# Shaping a minibinder against CheW

A valine beside a glutamate, on a strand near the end of the chain, marks this site on the chemotaxis protein CheW from Cytophagales. The binder is a helical protein of 82 residues. Nothing here comes from an assay: all structures and effects on binding are a model's predictions.

Target sequence: MQSTSTKPEAQLESYLTFLMDNELFAVSVTKVTELLEMLPVTHVPRAPEFMRGVINLRGAVVPVIDTRIKFSLKSVEDTINTCIVVMTIQMEDEVVKVGAIVDAVSEVIEITNDAVLPLPAVGNKSSMKFIQGVIKMNERFIMVLDVDRVFSTEELLSLQSTDSVA

Starting binder: SPPMTVEKIERYVRRAERRLARGRATAQALAQLAIIIVFFARRNPRIDPSLRGRVRDALRRIERMLEALGLTDYRYTFEGFQ

A model of the two together, with the target as the first chain:
């Protein structure tokens, strides 16, 4: 006797995991367009503290941020594992690219979209405002970023803006 | 660690191979797999020649499909796997 005829309700979604300050973070792979080894980054005068500068990516100017600094994490000296995760961020009526410096890319995981658990309310700090939720995996927690919340519209405009032009 | 990274490469290549065989995988999903495969394979030049061959073959197939669909923004991803 069959007790249930349930179809899979949740879809498998892929997340790129990476390390910052020895903590695991994740973003949806749909937000990632490129993974780059560290390149020379051109400094931009008067840029926000978290902005390392810009890179020339096939003719396009792409702002590069130090994500450790943006999240108030320990920022360490670049290593062979340090890399830039190029992400797309949805602004009101356009999509912009930002390179995010992370300590290392770890792996791609596939999980059901309902496996992302809400953050516990207790002990939350301001750095948690960018976290969509958490995934529990093998006795570790992986913090899922909401890429579209990491920067305000004003910050994104500043990163792309004429304010950095001489 | 190195052993886990090789296992990841093989897993991602197998996933790409399955999606290519079905012929209906989304171009975005294949491109994202290619990005991941290339990144880890470049960091692991000592992978077994059989797996390296599978990496090369899968990446060429994905590249051709992306080009046929006019999605050439990923061509730099495939540099170094000739």
């Amino acid at each position: 006797m069959q007790s249930t005829s349930t179809k899979p309700e949740a879809q498998l979604e892929s997340y790129l995991t990476f390390l910052m300050d020895n903590e695991l973070f994740a973003v949806s792979v749909t937000k990632v367009t490129e993974l780059l080894e560290m390149l020379p980054v051109t400094h931009v005068p008067r840029a926000p503290e978290f902005m390392r500068g810009v890179i020339n990516l096939r003719g396009a100017v792409v702002p590069v941020i130090d994500t450790r600094i943006k999240f108030s994490l320990k920022s360490v000296e670049d290593t062979i594992n340090t890399c830039i995760v190029v992400m797309t961020i949805q602004m009101e009526d356009e999509v912009v690219k930002v390179g995010a410096i992370v300590d290392a890319v770890s792996e791609v995981i596939e999980i059901t979209n309902d496996a992302v658990l809400p953050l516990p309310a207790v002990g939350n700090k301001s750095s948690m405002k960018f976290i969509q939720g958490v995934i529990k995996m093998n006795e570790r927690f992986i913090m899922v970023l909401d890429v579209d919340r990491v920067f305000s519209t004003e910050e994104l405009l500043s990163l792309q803006s004429t304010d950095s032009v001489a | 660690s190195p052993p886990m990274t090789v296992e990841k490469i093989e897993r991602y290549v197998r996933r790409a191979e399955r999606r290519l065989a079905r012929g209906r995988a989304t171009a975005q999903a294949l491109a994202q797999l290619a990005i991941i495969i290339v990144f880890f394979a470049r960091r692991n030049p000592r992978i077994d020649p059989s797996l390296r061959g599978r990496v090369r073959d899968a990446l060429r197939r994905i590249e051709r499909m992306l080009e046929a669909l006019g999605l050439t923004d990923y061509r730099y991803t495939f540099e170094g796997f000739q």

Each mutant is made from, and compared with, the best design so far, called the incumbent. All changes are in the binder.

## Q32->L

Problem: How does Q32->L compare with the starting design in affinity?

Solution: It is predicted to outperform it by far, and becomes the incumbent. The starting binder has no reliable placement. With leucine in helix 2, it settles, and L32 nestles against target S14, L16, V29, V32 and V108. This largely hydrophobic patch probably suits leucine better than a polar amide.

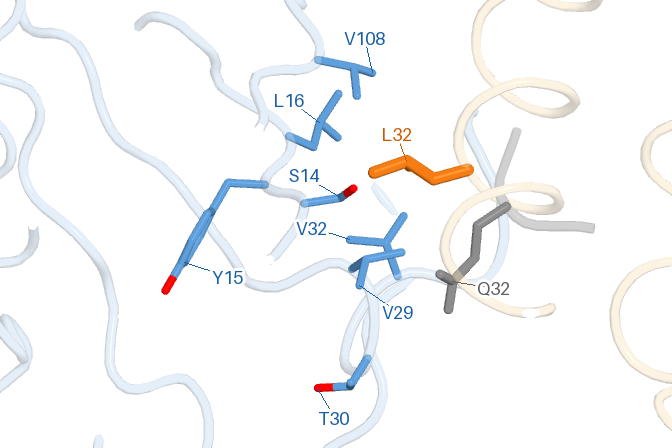
Q32->L, with the old side chain gray, the new one orange and target residues, including L16, V29, V32 and V108, blue. Only one of the repeated predictions is pictured each time, with dashes for its possible hydrogen bonds; the discussion ignores those that don't recur across predictions.

## R11->E + L32->Q

Problem: Is the binder improved by R11->E + L32->Q?

Solution: It appears not; predicted binding worsens greatly, and the pose becomes uncertain. Glutamine forfeits the leucine's gain, while in helix 1 an acid replaces the arginine that forms a salt bridge with target E107. Repulsion is plausible, but the reversion alone could explain the result.

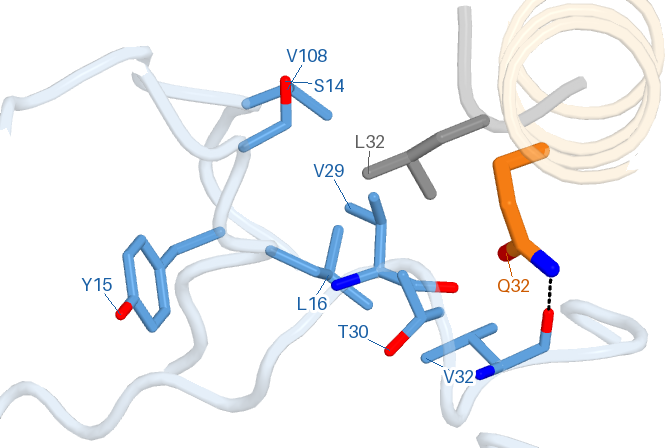
L32->Q near target L16, V29, V32 and V108.

## Y12->H

Problem: Is Y12->H enhancing, neutral or detrimental?

Solution: Strongly detrimental, by prediction. In helix 1, Y12 hydrogen-bonds to target E107 and the V108 backbone, and rests against V108. The shorter histidine may not maintain those contacts here, and the binder cannot be placed reliably.

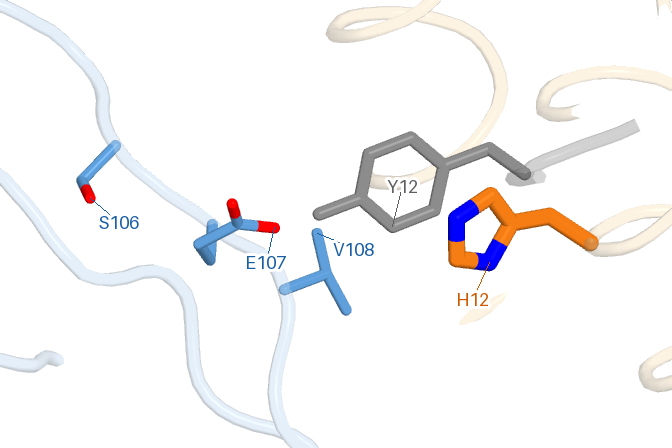
Y12->H overlaid on the earlier pose, beside target S106, E107 and V108.

## R43->K + Y74->T

Problem: How does R43->K + Y74->T compare with the incumbent?

Solution: It is predicted to fall far short. R43, in helix 2, forms a salt bridge with target E37 and hydrogen-bonds to the target's I80 backbone; Y74, in helix 4, leans on target T33. Lysine keeps the charge but lacks arginine's branched donor group, and threonine has little reach. Either change could underlie the loss of a defined pose.

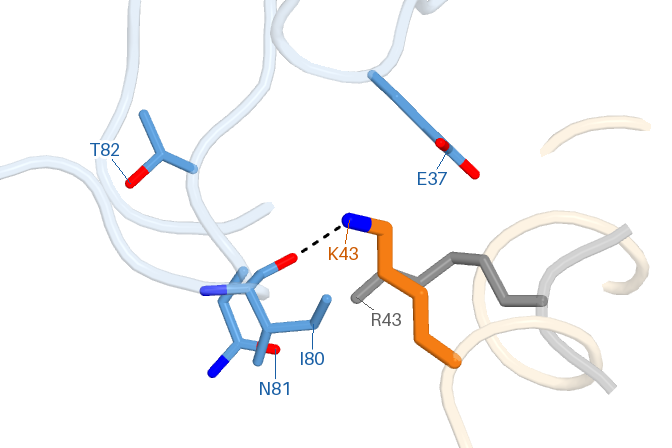
R43->K near target E37, I80, N81 and T82.

## F39->I + Y74->T

Problem: Does F39->I + Y74->T improve the binder?

Solution: It appears not; modelled binding is much worse, with no dependable pose. F39, in helix 2, lies against target L35, L36 and C83, a surface that isoleucine may cover less well. Threonine again replaces the ring touching target T33, so the blame cannot be assigned.

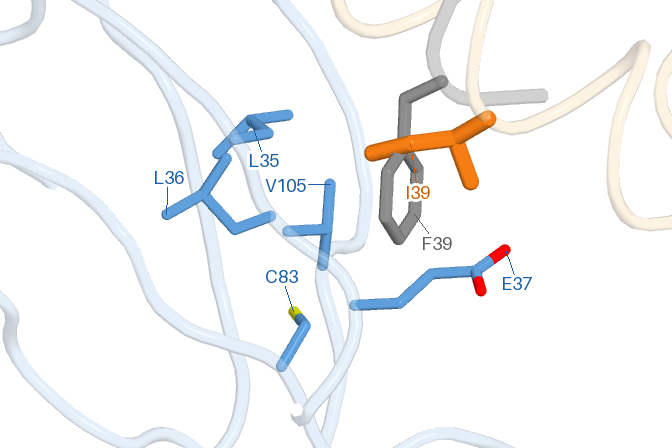
F39->I overlaid on the earlier pose, near target L35, L36 and C83.

## Y12->H + F39->Y

Problem: How would you classify Y12->H + F39->Y?

Solution: Enhancing, by prediction, and both changes carry forward. H12 touches target E107 and V108 and keeps the backbone hydrogen bond to V108. Y39 retains target L35 and C83 and trades L36 for E37, where a hydroxyl may suit the polar surroundings. Binder L33 gains target V108, while binder K8 loses its salt bridge to target E107. Since histidine alone fares badly, tyrosine probably compensates for it or cooperates with it.

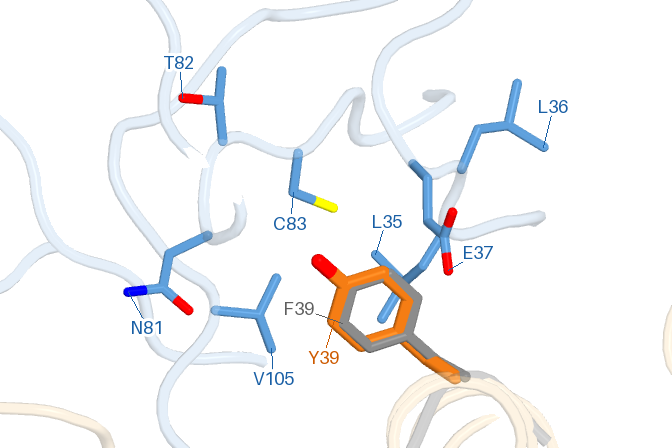
F39->Y near target L35, E37 and C83.

## I35->A

Problem: How does I35->A measure up to the incumbent?

Solution: Its predicted affinity falls far short. I35, in helix 2, spans target T33, E34 and L35; alanine reaches only L35. The pose shifts and, despite new contacts elsewhere, binder L32 and L33 both leave target V108. Isoleucine's bulk seems to hold the helix in register.

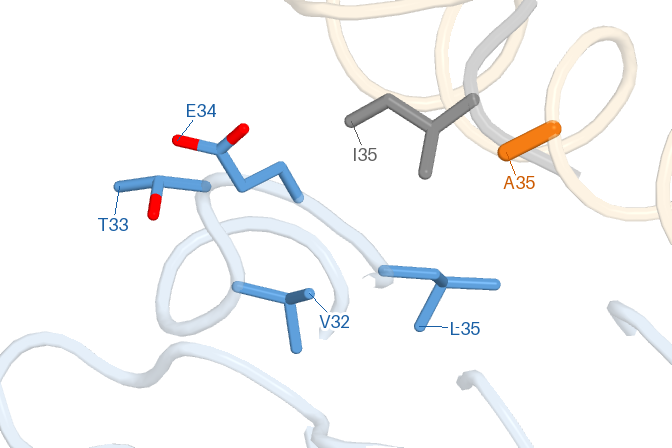
I35->A beside target T33, E34 and L35.

## K8->R + L32->N

Problem: Is the binder improved by K8->R + L32->N?

Solution: It appears not; predicted binding worsens sharply. In helix 1, R8 touches target S106 but loses lysine's hydrogen bond to its backbone. N32 touches only target V29 and hydrogen-bonds to its backbone, probably poor compensation for abandoning the rest of the hydrophobic patch. The two effects are not separated.

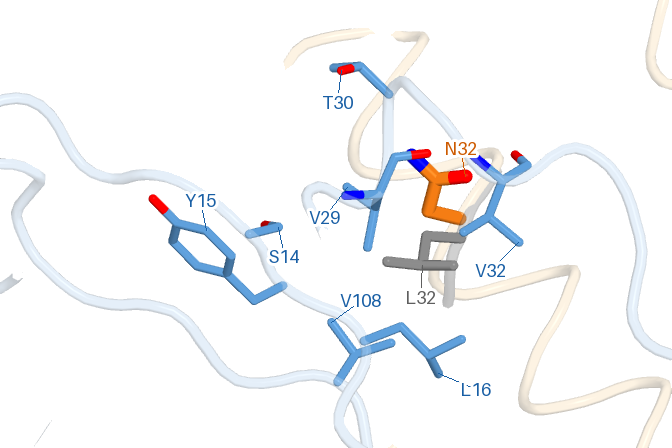
L32->N near target L16, V29, V32 and V108.

## K8->R + I35->A

Problem: Is K8->R + I35->A enhancing, neutral or detrimental?

Solution: Strongly detrimental in the model. R8 swaps the target S106 backbone for a salt bridge with target E107, which binder R11 loses. A35 again keeps only target L35, the pose shifts, and binder H12 leaves target V108. Alanine, already costly alone, could account for this.

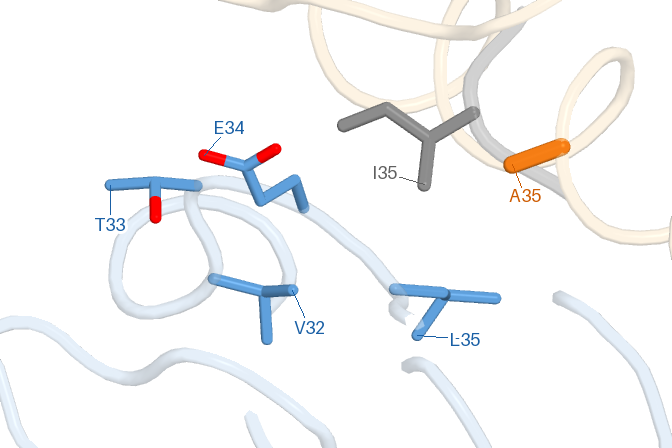
I35->A near target V32, T33, E34 and L35.

## P2->F + L32->N

Problem: How does P2->F + L32->N compare with the incumbent?

Solution: It is expected to bind far less well. Loop position 2 makes no lasting target contact with either side chain. N32 keeps target V29 but gives up Y15, L16, V32 and V108, making it the likelier cause.

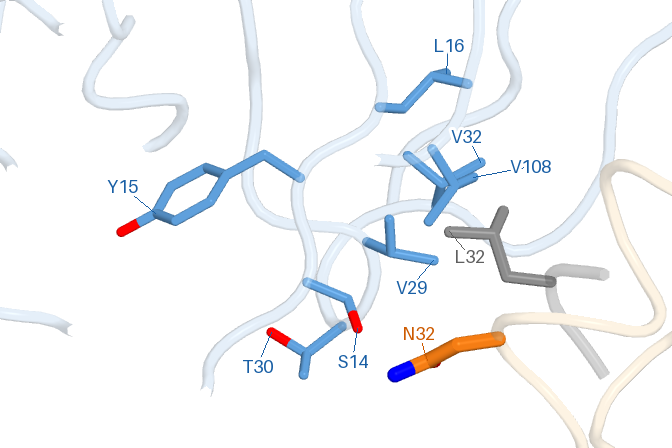
L32->N near target Y15, L16, V29, V32 and V108.

## K8->R + V55->L

Problem: Does K8->R + V55->L help?

Solution: It appears not; computed binding is far worse and the placement uncertain. The changes remove the lysine that bonds to the target's S106 backbone and enlarge a helix 3 residue with no stable target contact. Either interface geometry or the binder's own packing might suffer.

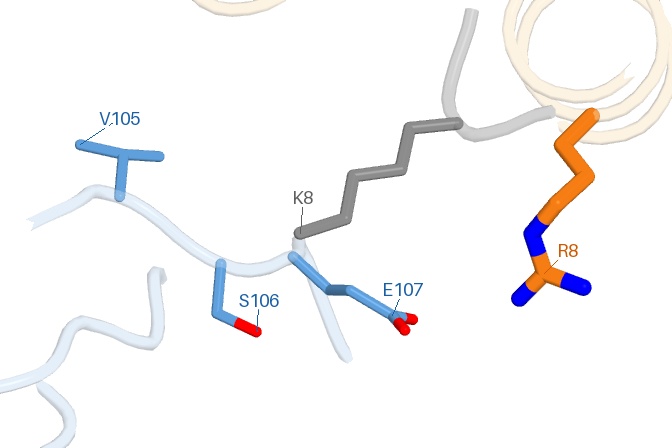
K8->R overlaid on the earlier pose, near target V105, S106 and E107.

## K8->R

Problem: How would you classify K8->R alone?

Solution: Strongly detrimental, the model predicts. Arginine gains a salt bridge with target E107 but gives up the S106 backbone bond, and binder I36 loses target V105. Lysine's fit seems to matter beyond its charge.

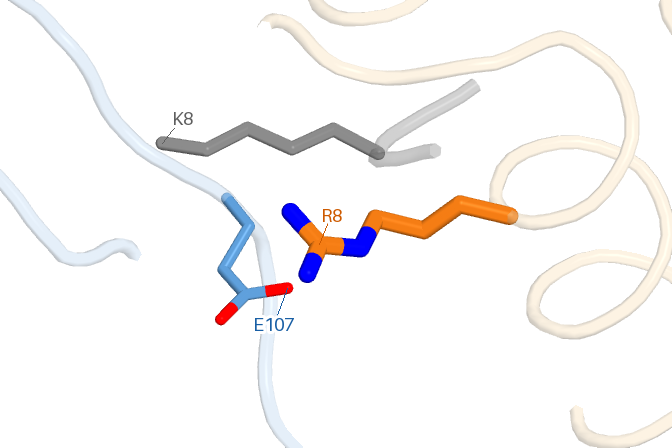
K8->R beside target E107, with the old binder overlaid on the new pose.

## V38->I

Problem: How does V38->I compare with the incumbent?

Solution: It is predicted to fall far short, with no trustworthy pose. V38, in helix 2, has no persistent target contact, so the contacts do not explain this.

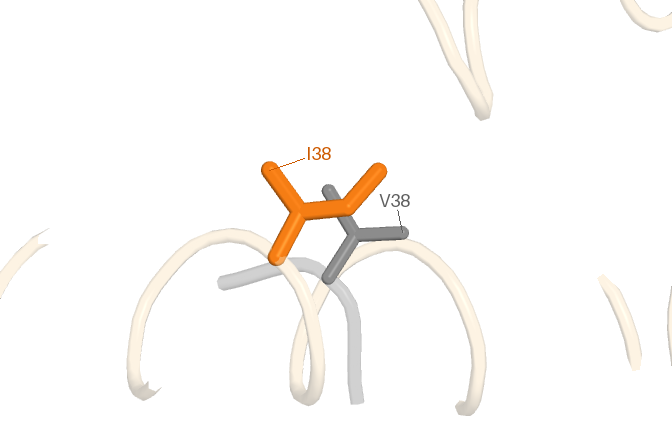
V38->I overlaid on the earlier pose, with no target residue close enough to draw.

## R18->E + L32->N

Problem: Is the binder improved by R18->E + L32->N?

Solution: It appears not; predicted binding drops steeply. Position 18, in helix 1, stays clear of the target with either charge. N32 again holds only target V29, the probable problem, and a new salt bridge from binder R15 to target E110 does not rescue the mutant.

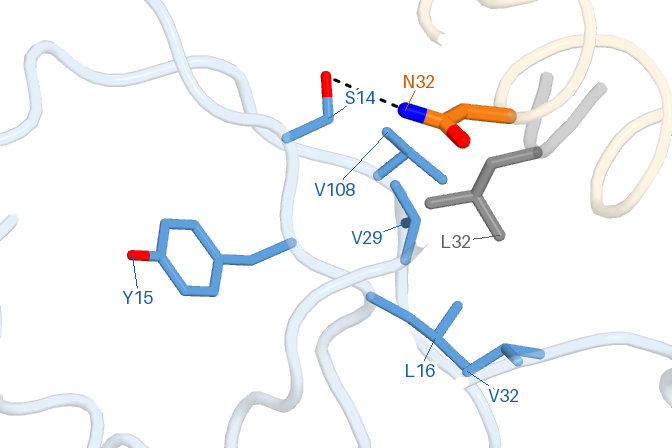
L32->N near target L16, V29, V32 and V108.

## R14->A + A25->L

Problem: Is R14->A + A25->L enhancing, neutral or detrimental?

Solution: Enhancing, by prediction, and this mutant becomes the incumbent. Position 14, in helix 1, has no lasting target contact before or after. In the loop, leucine reaches target L12 and E110, which alanine does not. Binder R15 gains a salt bridge with target E110, and binder R24 meets target E9. The leucine plausibly extends the buried surface, though neither change is tested alone.

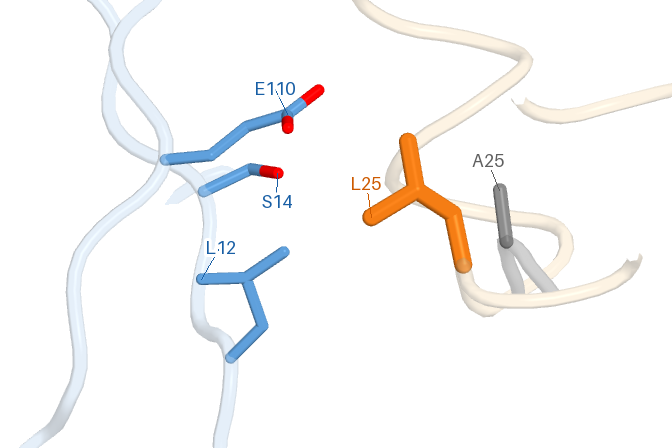
A25->L near target L12, S14 and E110.

## P2->F + L32->N

Problem: How does P2->F + L32->N compare with this new incumbent?

Solution: It is predicted to fall far short, and the binder loses its defined placement. P2 makes no lasting target contact, whereas L32 engages target L16, V29, V32 and V108. The added loop contacts apparently cannot make up for a polar residue there.

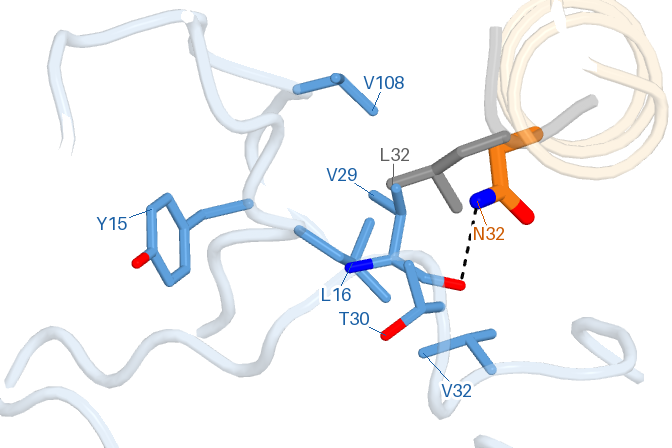
L32->N near target L16, V29, V32 and V108.

## L32->N + I35->A

Problem: Does L32->N + I35->A improve the binder?

Solution: It appears not; modelled binding is much weaker. N32 keeps only a hydrogen bond to the target's V29 backbone, and A35 touches only target L35. The pose shifts and binder H12 no longer rests on target V108, consistent with helix 2 losing its hydrophobic anchors.

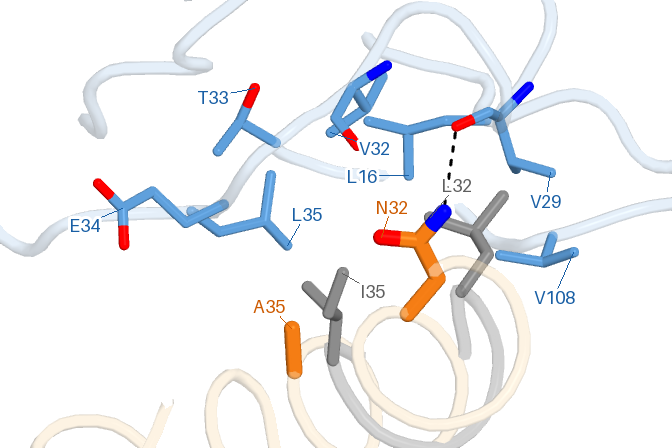
L32->N + I35->A near target V29, V32, T33, E34, L35 and V108.

## What CheW wants from a binder

The best design carries Y12->H + R14->A + A25->L + Q32->L + F39->Y. It is predicted to bind far better than the start, with a confidently modelled interface.

Final binder: SPPMTVEKIERHVARAERRLARGRLTAQALALLAIIIVYFARRNPRIDPSLRGRVRDALRRIERMLEALGLTDYRYTFEGFQ

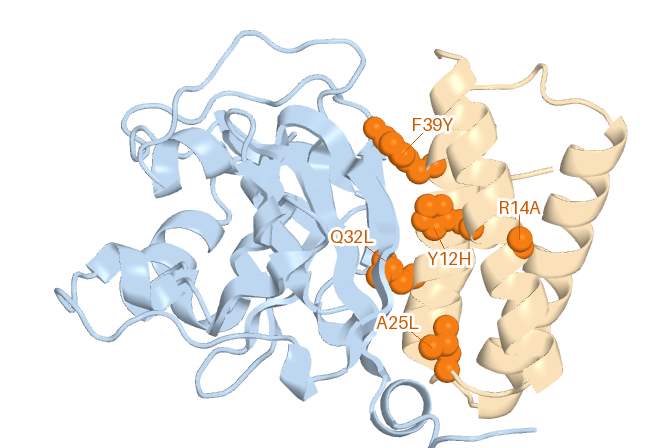
The final complex, with the target pale blue, the binder pale orange and changed side chains as orange spheres.

The predictions favor a hydrophobic face on helix 2: leucine at 32 against target L16, V29, V32 and V108, isoleucine at 35 across target T33 to L35, and an aromatic ring at 39 over target L35 and C83. Binder L33 and I36 add contact with target V108, and leucine at 25, introduced alongside A14, extends the interface to target L12.

Around this core, the favored design meets acids with arginines: binder R11 pairs with target E107, R15 and R19 with E110, R24 with E9, and R43 with E37. Binder K8, H12 and R15 hydrogen-bond to the target backbone at S106 or V108, with H12 favored only in company with Y39.

The predictions argue against polar amides at binder position 32, alanine at 35, and even the conservative changes K8->R and V38->I. A new salt bridge or hydrogen bond does not make up for lost hydrophobic contact in these mutants.